Designing a minibinder against a DUF4296 domain-containing protein

The target is a DUF4296 domain-containing protein from the Bacteroidota/Chlorobiota group.

Target sequence: MRIFLIIFSTLLFGCSKQKPVLSQADREFASIMVEVYLANGLANQLKNGNRDSFRNVLVYDILKNNDLDTMTFNRQIKKFEQNPEKFKLLYDTINRRLEVLRGNK

Starting binder sequence: SNPVDNWFLLAVKQFAKKGNLPNLILIVGGVPGGDDAEELEAAADDPKKAKKAIKKILRKYAKKNPEVKDVVDELIDLIDDIPDDDD

Structure prediction before any mutation:
Amino acid sequence: MRIFLIIFSTLLFGCSKQKPVLSQADREFASIMVEVYLANGLANQLKNGNRDSFRNVLVYDILKNNDLDTMTFNRQIKKFEQNPEKFKLLYDTINRRLEVLRGNK
Amino acid sequence: SNPVDNWFLLAVKQFAKKGNLPNLILIVGGVPGGDDAEELEAAADDPKKAKKAIKKILRKYAKKNPEVKDVVDELIDLIDDIPDDDD
Repeated sequence: MRIFLIIFSTLLFGCSKQKPVLSQADREFASIMVEVYLANGLANQLKNGNRDSFRNVLVYDILKNNDLDTMTFNRQIKKFEQNPEKFKLLYDTINRRLEVLRGNK
Repeated sequence: SNPVDNWFLLAVKQFAKKGNLPNLILIVGGVPGGDDAEELEAAADDPKKAKKAIKKILRKYAKKNPEVKDVVDELIDLIDDIPDDDD
């Protein structure tokens, strides 16, 4: 009957999935990502063949103005990619902030 | 405030609020077709000239797109608040 109790307790804890939350550092990163998303959205509207060049220059300046080097930025992205539920929460936060910027509430 | 529903004006709004003239210069010079890119490049080191050139381009955009005139007028006001004197 110990095996049953262990399995039952494991099922209770294993089924109680904790919802991830964004730390304050994650929220600050979300603010930088709003600017990066704007750079991407704008670049996608360009009709000429220098879309990627324009995006890269603008993103570089965004990161520089936020005291963030490219290596650290990419490392943060990789961390979020390894946690899809947290990455979805980041994405939802970015989109909500874009809607506030648009004037939609 | 008036809703902003295109990427160009939304990007201008964000970077004008932040006071980031270099990013505004890139955005405004790269998107409306590039005819004013030389004026913007010439003004890149002078905040007063840069603000003047950005506002001129935004006014031309509003003339071609009258439905966003009120939004553009709000953006011009934000750009006017960007510091343009070096102390």

All structures and outcomes here are computed predictions, untested by experiment.

1. The first candidate changes the binder's phenylalanine 8 to tryptophan and leucine 10 to valine. In its first helix, Phe8 rests on target Leu42, and Leu10 on target Leu38, Leu101 and Arg102. Does this variant lose affinity for the target? Prediction: Yes, a great deal. No reliable bound structure emerges. A larger ring may crowd the interface, or a shorter side chain may leave a gap. The starting design remains the parent sequence, the best so far and the basis for the next candidate.

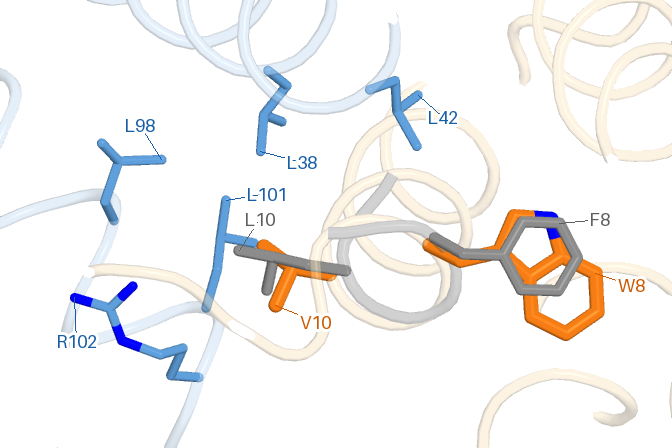
Phenylalanine 8 to tryptophan and leucine 10 to valine near target Leu38, Leu42, Leu101 and Arg102, with old side chains gray, new ones orange and target residues blue. Dashes in these pictures mark polar contacts in a single prediction; a bond that most other predictions lack is treated as absent in the text.

2. Next come asparagine 20 to leucine and asparagine 23 to tyrosine. The binder's loop residue Asn20 hydrogen-bonds to target Asn65, while Asn23, in its second helix, touches target Leu58. Does the binder become less sticky? Prediction: Yes, far less sticky. The complex cannot be modelled with confidence. Leucine's side chain cannot hydrogen-bond and tyrosine may be too bulky, but their effects cannot be separated. Both are dropped.

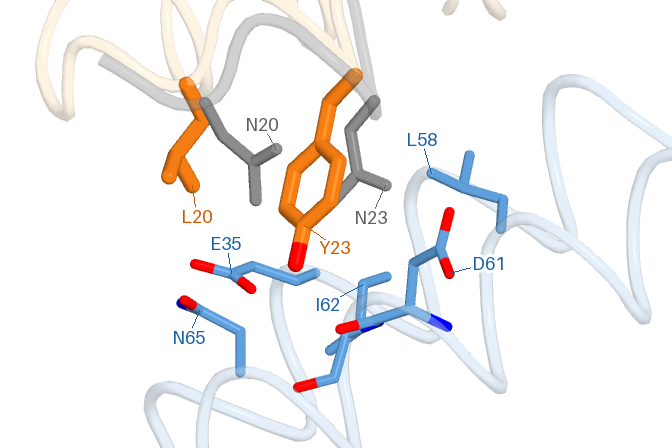
Asparagine 20 to leucine and asparagine 23 to tyrosine, with target Leu58, Asp61, Ile62 and Asn65.

3. This candidate pairs phenylalanine 8 to valine with asparagine 20 to threonine, altering the residues that meet target Leu42 and Asn65, respectively. Do the changes improve complementarity at the interface? Prediction: No, binding worsens sharply. The binder's placement becomes uncertain. Both replacements are shorter and might fall short of their partners, though either could be responsible. The parent sequence stands.

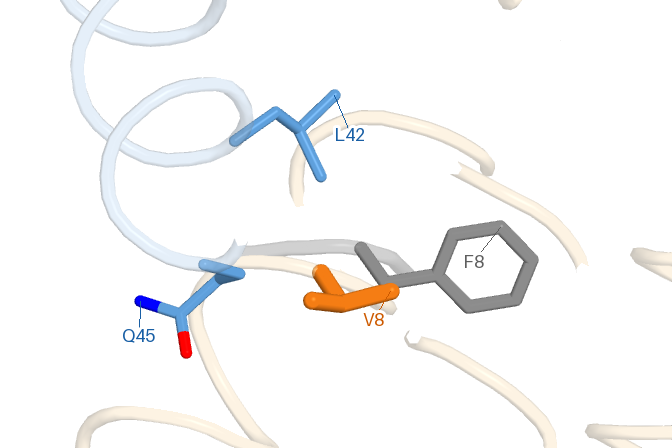
Phenylalanine 8 to valine, with target Leu42 and Gln45.

4. The binder's Phe15 lies against target Glu35 and Ile62. Does changing phenylalanine 15 to lysine strengthen binding? Prediction: No, binding gets much weaker. No dependable bound arrangement appears. Although lysine could in principle pair with glutamate, a flexible, charged chain is probably a poor substitute for a hydrophobic ring here. Phe15 stays.

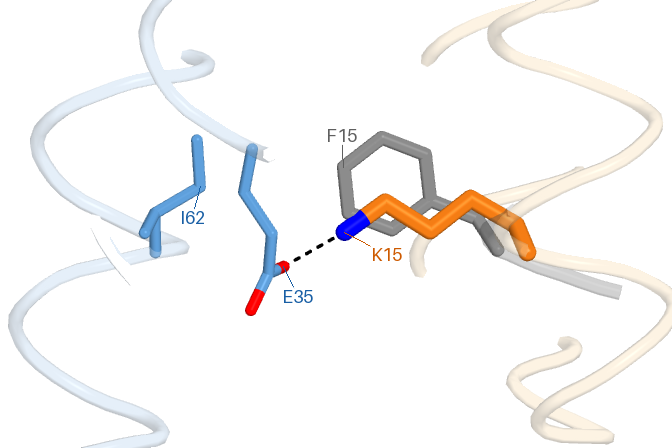
Phenylalanine 15 to lysine, with target Glu35 and Ile62.

5. Here leucine 10 to valine accompanies leucine 26 to aspartate. Leu10 contacts target Leu38, Leu101 and Arg102, and Leu26 covers target Val57, Leu58 and Asp61. Does this variant lose affinity? Prediction: Yes, affinity is lost. Val10 no longer reaches Arg102, Asp26 puts a negative charge beside target Asp61, and binder Lys18 loses its hydrogen bond to target Asn66. Reduced packing and charge repulsion may both contribute. Neither change is kept.

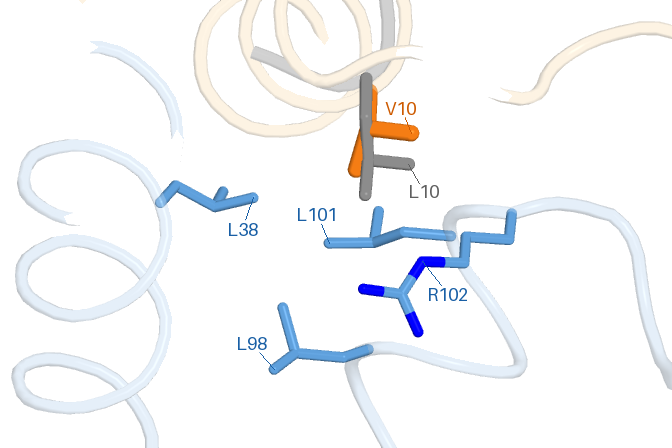
Leucine 10 to valine, with target Leu38, Leu101 and Arg102.

6. Now consider valine 4 to histidine with glutamine 14 to histidine. Val4, in a binder loop, grazes target Arg102, while Gln14 sits against target Glu35, Leu38 and Leu101. Does the binder become less sticky? Prediction: No, it becomes stickier. His4 still only grazes Arg102, but His14 keeps glutamine's contacts and hydrogen-bonds to Glu35. Binder Asn6 gains a hydrogen bond to target Gln45, while those to target Asn65 and Asn66 disappear, as does binder Val31's contact with target Leu42. A polar ring plausibly suits the mixed acidic and hydrophobic patch facing position 14, although neither change is tested alone. Both enter the parent sequence.

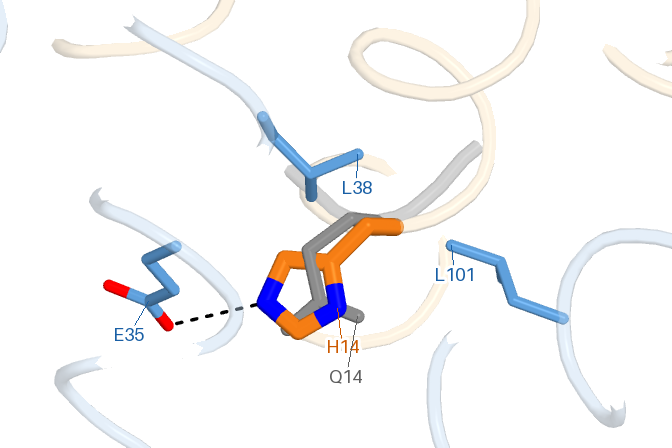
Glutamine 14 to histidine, with target Glu35, Leu38 and Leu101.

7. This candidate combines tryptophan 7 to glutamate with lysine 13 to tryptophan. Trp7 spreads across target Leu38, Gly41, Leu42 and Gln45, with a backbone hydrogen bond to Gln45. Lys13 leans on target Leu101 and hydrogen-bonds to its backbone. Does complementarity improve? Prediction: No, binding is far worse. No trustworthy complex forms in the prediction. Putting a charge on a largely hydrophobic surface is probably costly, and replacing the lysine may be too. Both changes are discarded.

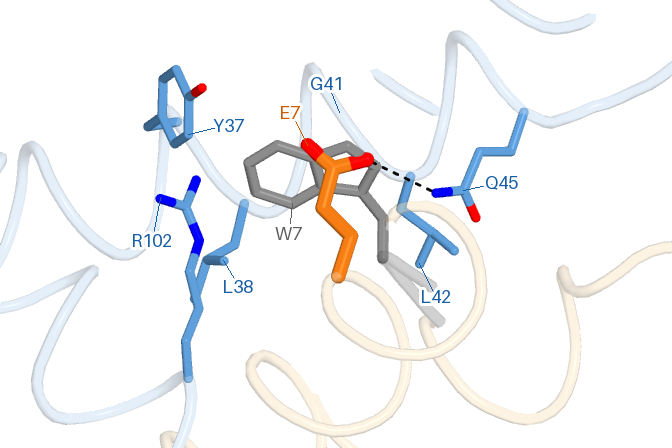
Tryptophan 7 to glutamate, with target Leu38, Gly41, Leu42 and Gln45.

8. The binder's His14 hydrogen-bonds to target Glu35 and nestles against Leu38 and Leu101. Does changing histidine 14 to tyrosine strengthen binding? Prediction: No, binding stays about the same. Tyr14 preserves those interactions and also reaches target Val34, while binder Asn6 loses its bond to target Gln45. Either ring appears able to combine packing with hydrogen bonding. The parent sequence keeps histidine.

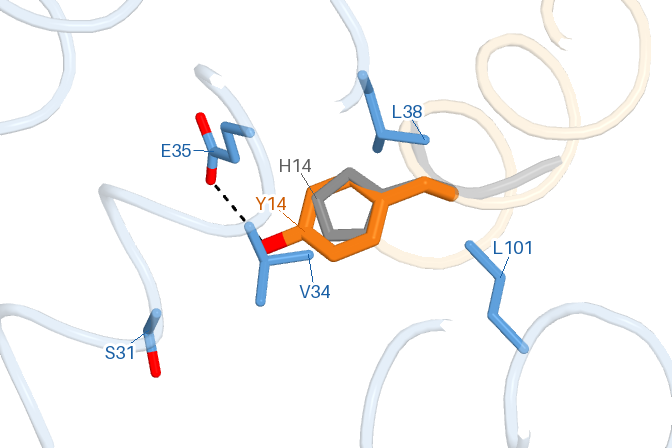
Histidine 14 to tyrosine, with target Val34, Glu35, Leu38 and Leu101.

9. In the parent sequence, Asn23 touches target Leu58 and hydrogen-bonds to target Asn65. Does the asparagine 23 to methionine variant lose affinity? Prediction: No, it gains affinity. Met23 gives up the hydrogen bond but lies against both Leu58 and Ile62 of the target. Binder Val31 settles onto target Leu42, Leu46 and Phe54, while binder Ile27 leaves Leu58. A long, flexible, nonpolar side chain likely fits this hydrophobic patch better than an amide. Met23 is carried forward.

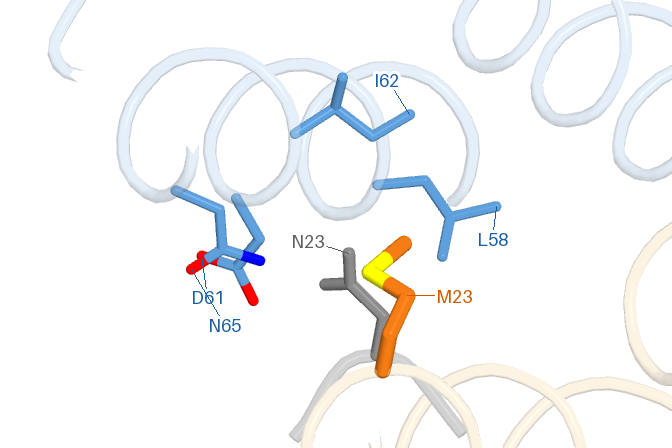
Asparagine 23 to methionine, with target Leu58, Asp61, Ile62 and Asn65.

10. The binder's Ala11 makes only glancing contact with target Leu38 and Leu42. With alanine 11 to leucine, does the binder become less sticky? Prediction: Yes, less sticky. Leu11 presses on Leu38, and binder Trp7 and Leu26 gain contacts with target Leu42 and Leu58, respectively. However, binder Phe8 loses its hold on target Leu42 and Gln45, and Met23 slips off target Ile62. The added bulk seems to displace useful neighbors, so alanine stays.

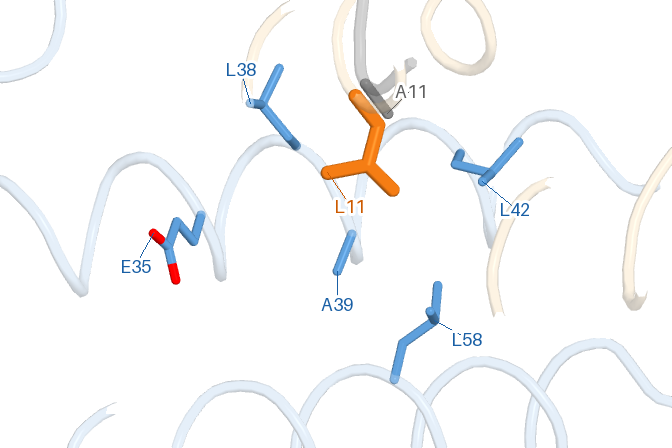
Alanine 11 to leucine, with target Glu35, Leu38, Leu42 and Leu58.

11. Histidine 14 to tyrosine now comes with proline 22 to asparagine. His14 meets target Glu35, Leu38 and Leu101, whereas Pro22 has no lasting target contact. Does complementarity improve? Prediction: No, binding is essentially unchanged. Tyr14 again keeps the Glu35 hydrogen bond and adds target Val34, and Asn22 finds no steady partner. Binder Val31 loses its contacts as binder Pro32 meets target Leu46. The gains and losses may offset each other, and neither change is adopted.

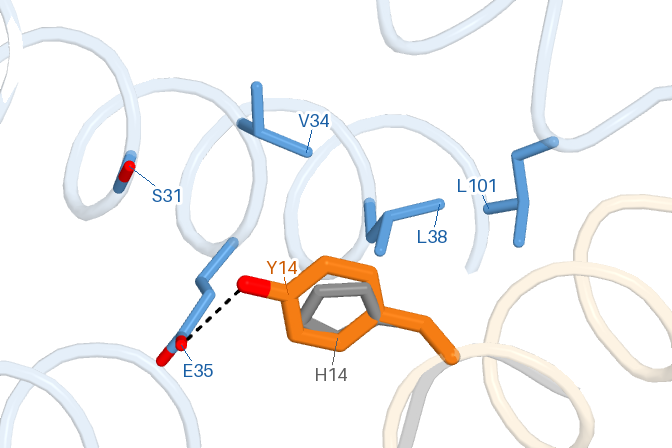
Histidine 14 to tyrosine, with target Val34, Glu35, Leu38 and Leu101.

12. The binder's Lys13 rests on target Leu101 and donates a hydrogen bond to its backbone. Does changing lysine 13 to methionine strengthen binding? Prediction: No, binding gets weaker. Met13 still lies against Leu101 but cannot supply the hydrogen bond. With nothing else altered, this suggests that lysine's charged tip matters beyond the packing of its carbon chain. Lys13 is retained.

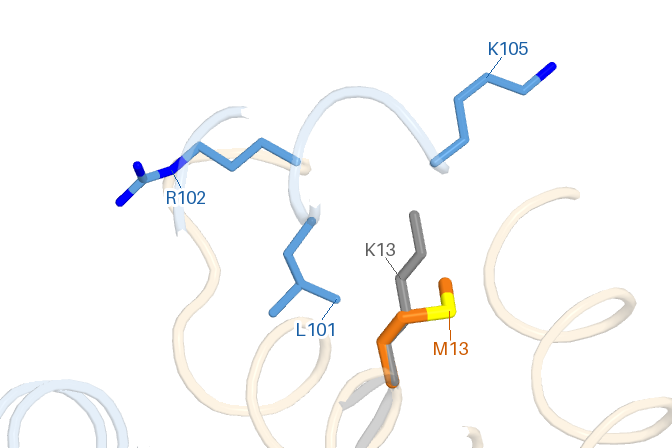
Lysine 13 to methionine, with target Leu101, Arg102 and Lys105.

13. Next are lysine 13 to asparagine and methionine 23 to serine. Lys13 bonds to the backbone of target Leu101, and Met23 covers target Leu58 and Ile62. Does this variant lose affinity? Prediction: Yes, by a wide margin. Asn13 hardly reaches Leu101, and Ser23 trades hydrophobic packing for hydrogen bonds to target Asp61 and Asn65. Binder Phe8, Leu10 and Val31 also lose interactions, though Ile27 regains target Leu58. The new polar bonds apparently cannot make up for what the longer side chains provide. The parent sequence stands.

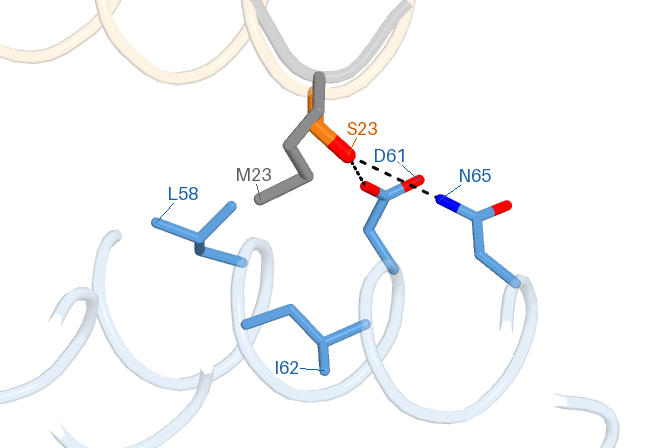
Methionine 23 to serine, with target Leu58, Asp61, Ile62 and Asn65.

14. This candidate joins asparagine 6 to leucine with lysine 13 to aspartate. Asn6 now only brushes target Gln45, while Lys13 holds target Leu101. Does the binder become less sticky? Prediction: Yes, much less sticky. Its position on the target is left unresolved. Short, negative aspartate cannot donate lysine's hydrogen bond, a plausible cause, though Leu6 may also contribute. Neither is kept.

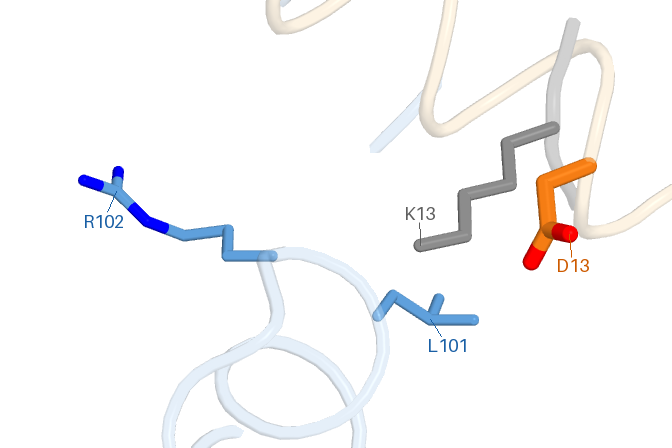
Lysine 13 to aspartate, with target Leu101 and Arg102.

15. Here the changes are asparagine 6 to methionine and methionine 23 to isoleucine. Asn6 skims target Gln45, and Met23 lies on target Leu58 and Ile62. Does complementarity improve? Prediction: No, binding worsens. Met6 reaches target Arg102, while Ile23 meets target Asp61, Ile62 and Asn65 but leaves Leu58. Binder Asn20 and Ile27 regain contacts, yet Trp7 and Phe8 lose their backbone hydrogen bonds to target Gln45, and Leu10 leaves target Leu38. Either change might shift the binder's seating, and both are dropped.

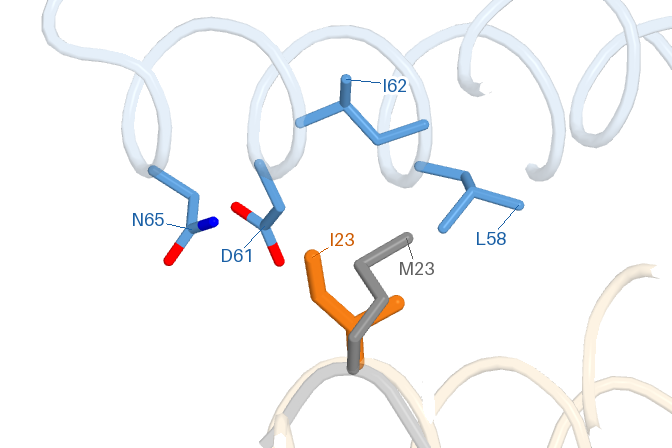
Methionine 23 to isoleucine, with target Leu58, Asp61, Ile62 and Asn65.

16. The binder's Lys17 just brushes target Leu101. Does changing lysine 17 to leucine strengthen binding? Prediction: No, binding stays about the same. Leu17 makes equally faint contact, so the position is probably too peripheral for a hydrophobic side chain to help. The parent sequence keeps lysine.

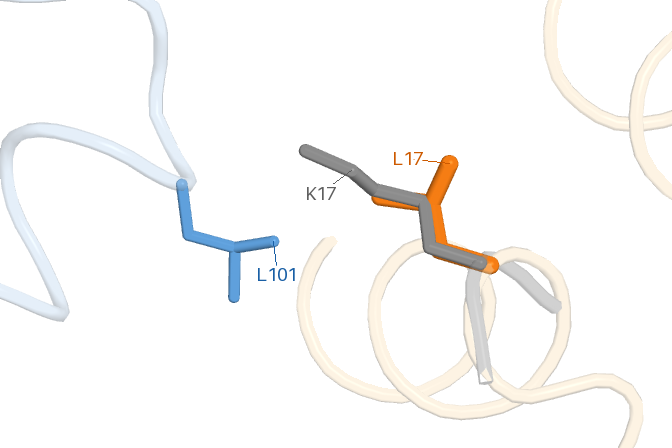
Lysine 17 to leucine, with target Leu101.

17. Glu41, in the binder's third helix, has no consistent contact with the target. Does the glutamate 41 to lysine variant lose affinity? Prediction: No, affinity is roughly preserved. Lys41 also stays clear of the target, which likely explains why reversing the charge matters little, even though binder Val31 loses touch with target Leu46. Glutamate stays.

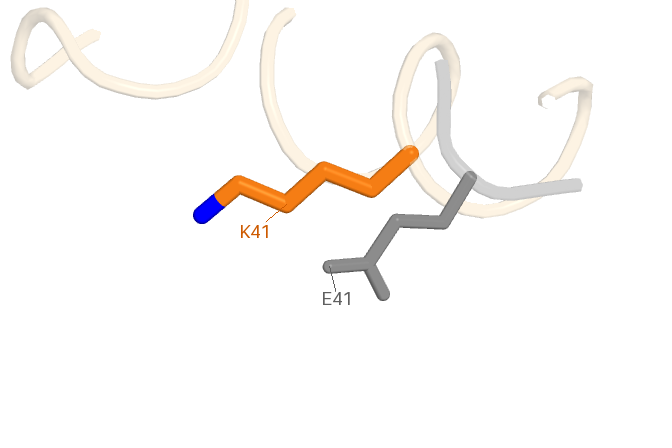
Glutamate 41 to lysine, with no target residue near enough to be drawn.

18. This candidate makes the changes leucine 10 to alanine and isoleucine 27 to leucine. Leu10 spans target Leu38, Leu101 and Arg102, and Ile27 rests on target Leu42. Does the binder become less sticky? Prediction: Yes, far less sticky. Ala10 no longer reaches Leu38, and Leu27 moves from Leu42 to target Leu58. Binder Trp7 and Leu26 gain contacts, but the hydrogen bonds from Phe8 to target Gln45 and from Lys13 to target Leu101 vanish. Either change, or both, may loosen the hydrophobic center of the interface. Neither is adopted.

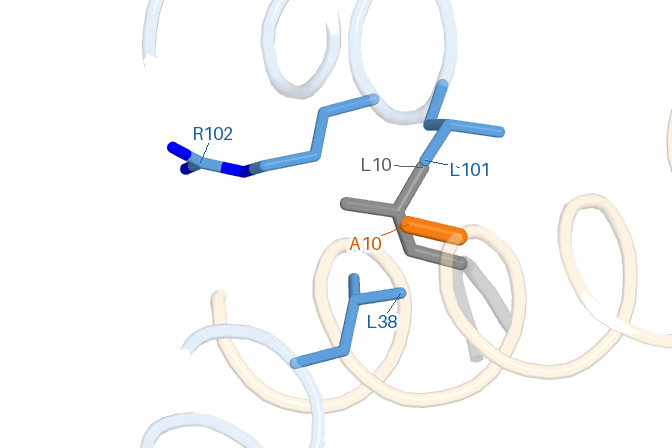
Leucine 10 to alanine, with target Leu38, Leu101 and Arg102.

The best design overall is candidate 9, which carries valine 4 to histidine, glutamine 14 to histidine and asparagine 23 to methionine. It is predicted to bind far better than the starting design, with a confidently modelled interface in which His4 now rests against target Arg102.

Final binder sequence: SNPHDNWFLLAVKHFAKKGNLPMLILIVGGVPGGDDAEELEAAADDPKKAKKAIKKILRKYAKKNPEVKDVVDELIDLIDDIPDDDD

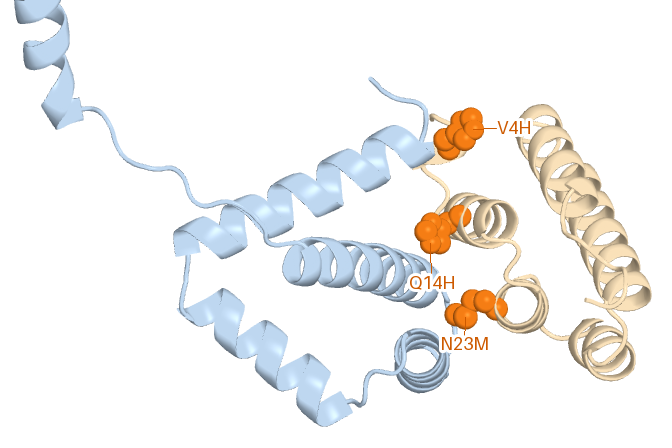
The whole final complex, with the target pale blue, the binder pale orange and the side chains that differ from the start as orange spheres.

For this target, the predictions favor hydrophobic packing bordered by well-placed polar contacts. In the binder's first helix, Trp7, Phe8 and Leu10 cover target Leu38, Leu42 and Leu101, with backbone hydrogen bonds from Trp7 and Phe8 to target Gln45. Every replacement of these residues fares worse, though always alongside another change. Position 11 favors small alanine over leucine, and position 13 favors lysine, which can hydrogen-bond to the backbone of target Leu101. Around target Glu35, the preferred arrangement is a hydrogen-bonding ring at binder position 14, either histidine or tyrosine, with phenylalanine at 15 and a salt bridge from Lys18.

In the binder's second helix, the predictions favor flexible, nonpolar Met23 against target Leu58 and Ile62, with Ile27 on target Leu42 and Val31 on target Leu42, Leu46 and Phe54. They argue against extra bulk at binder position 11, lysine at 15 and losing the charged tip at 13. Less certainly, because the changes come in pairs, they also disfavor shortening Leu10 or Met23 and placing an acid on target Leu38 and Leu42 or beside target Asp61. The changes tried at binder positions 17, 22 and 41, at or beyond the edge of the interface, bring no predicted gain.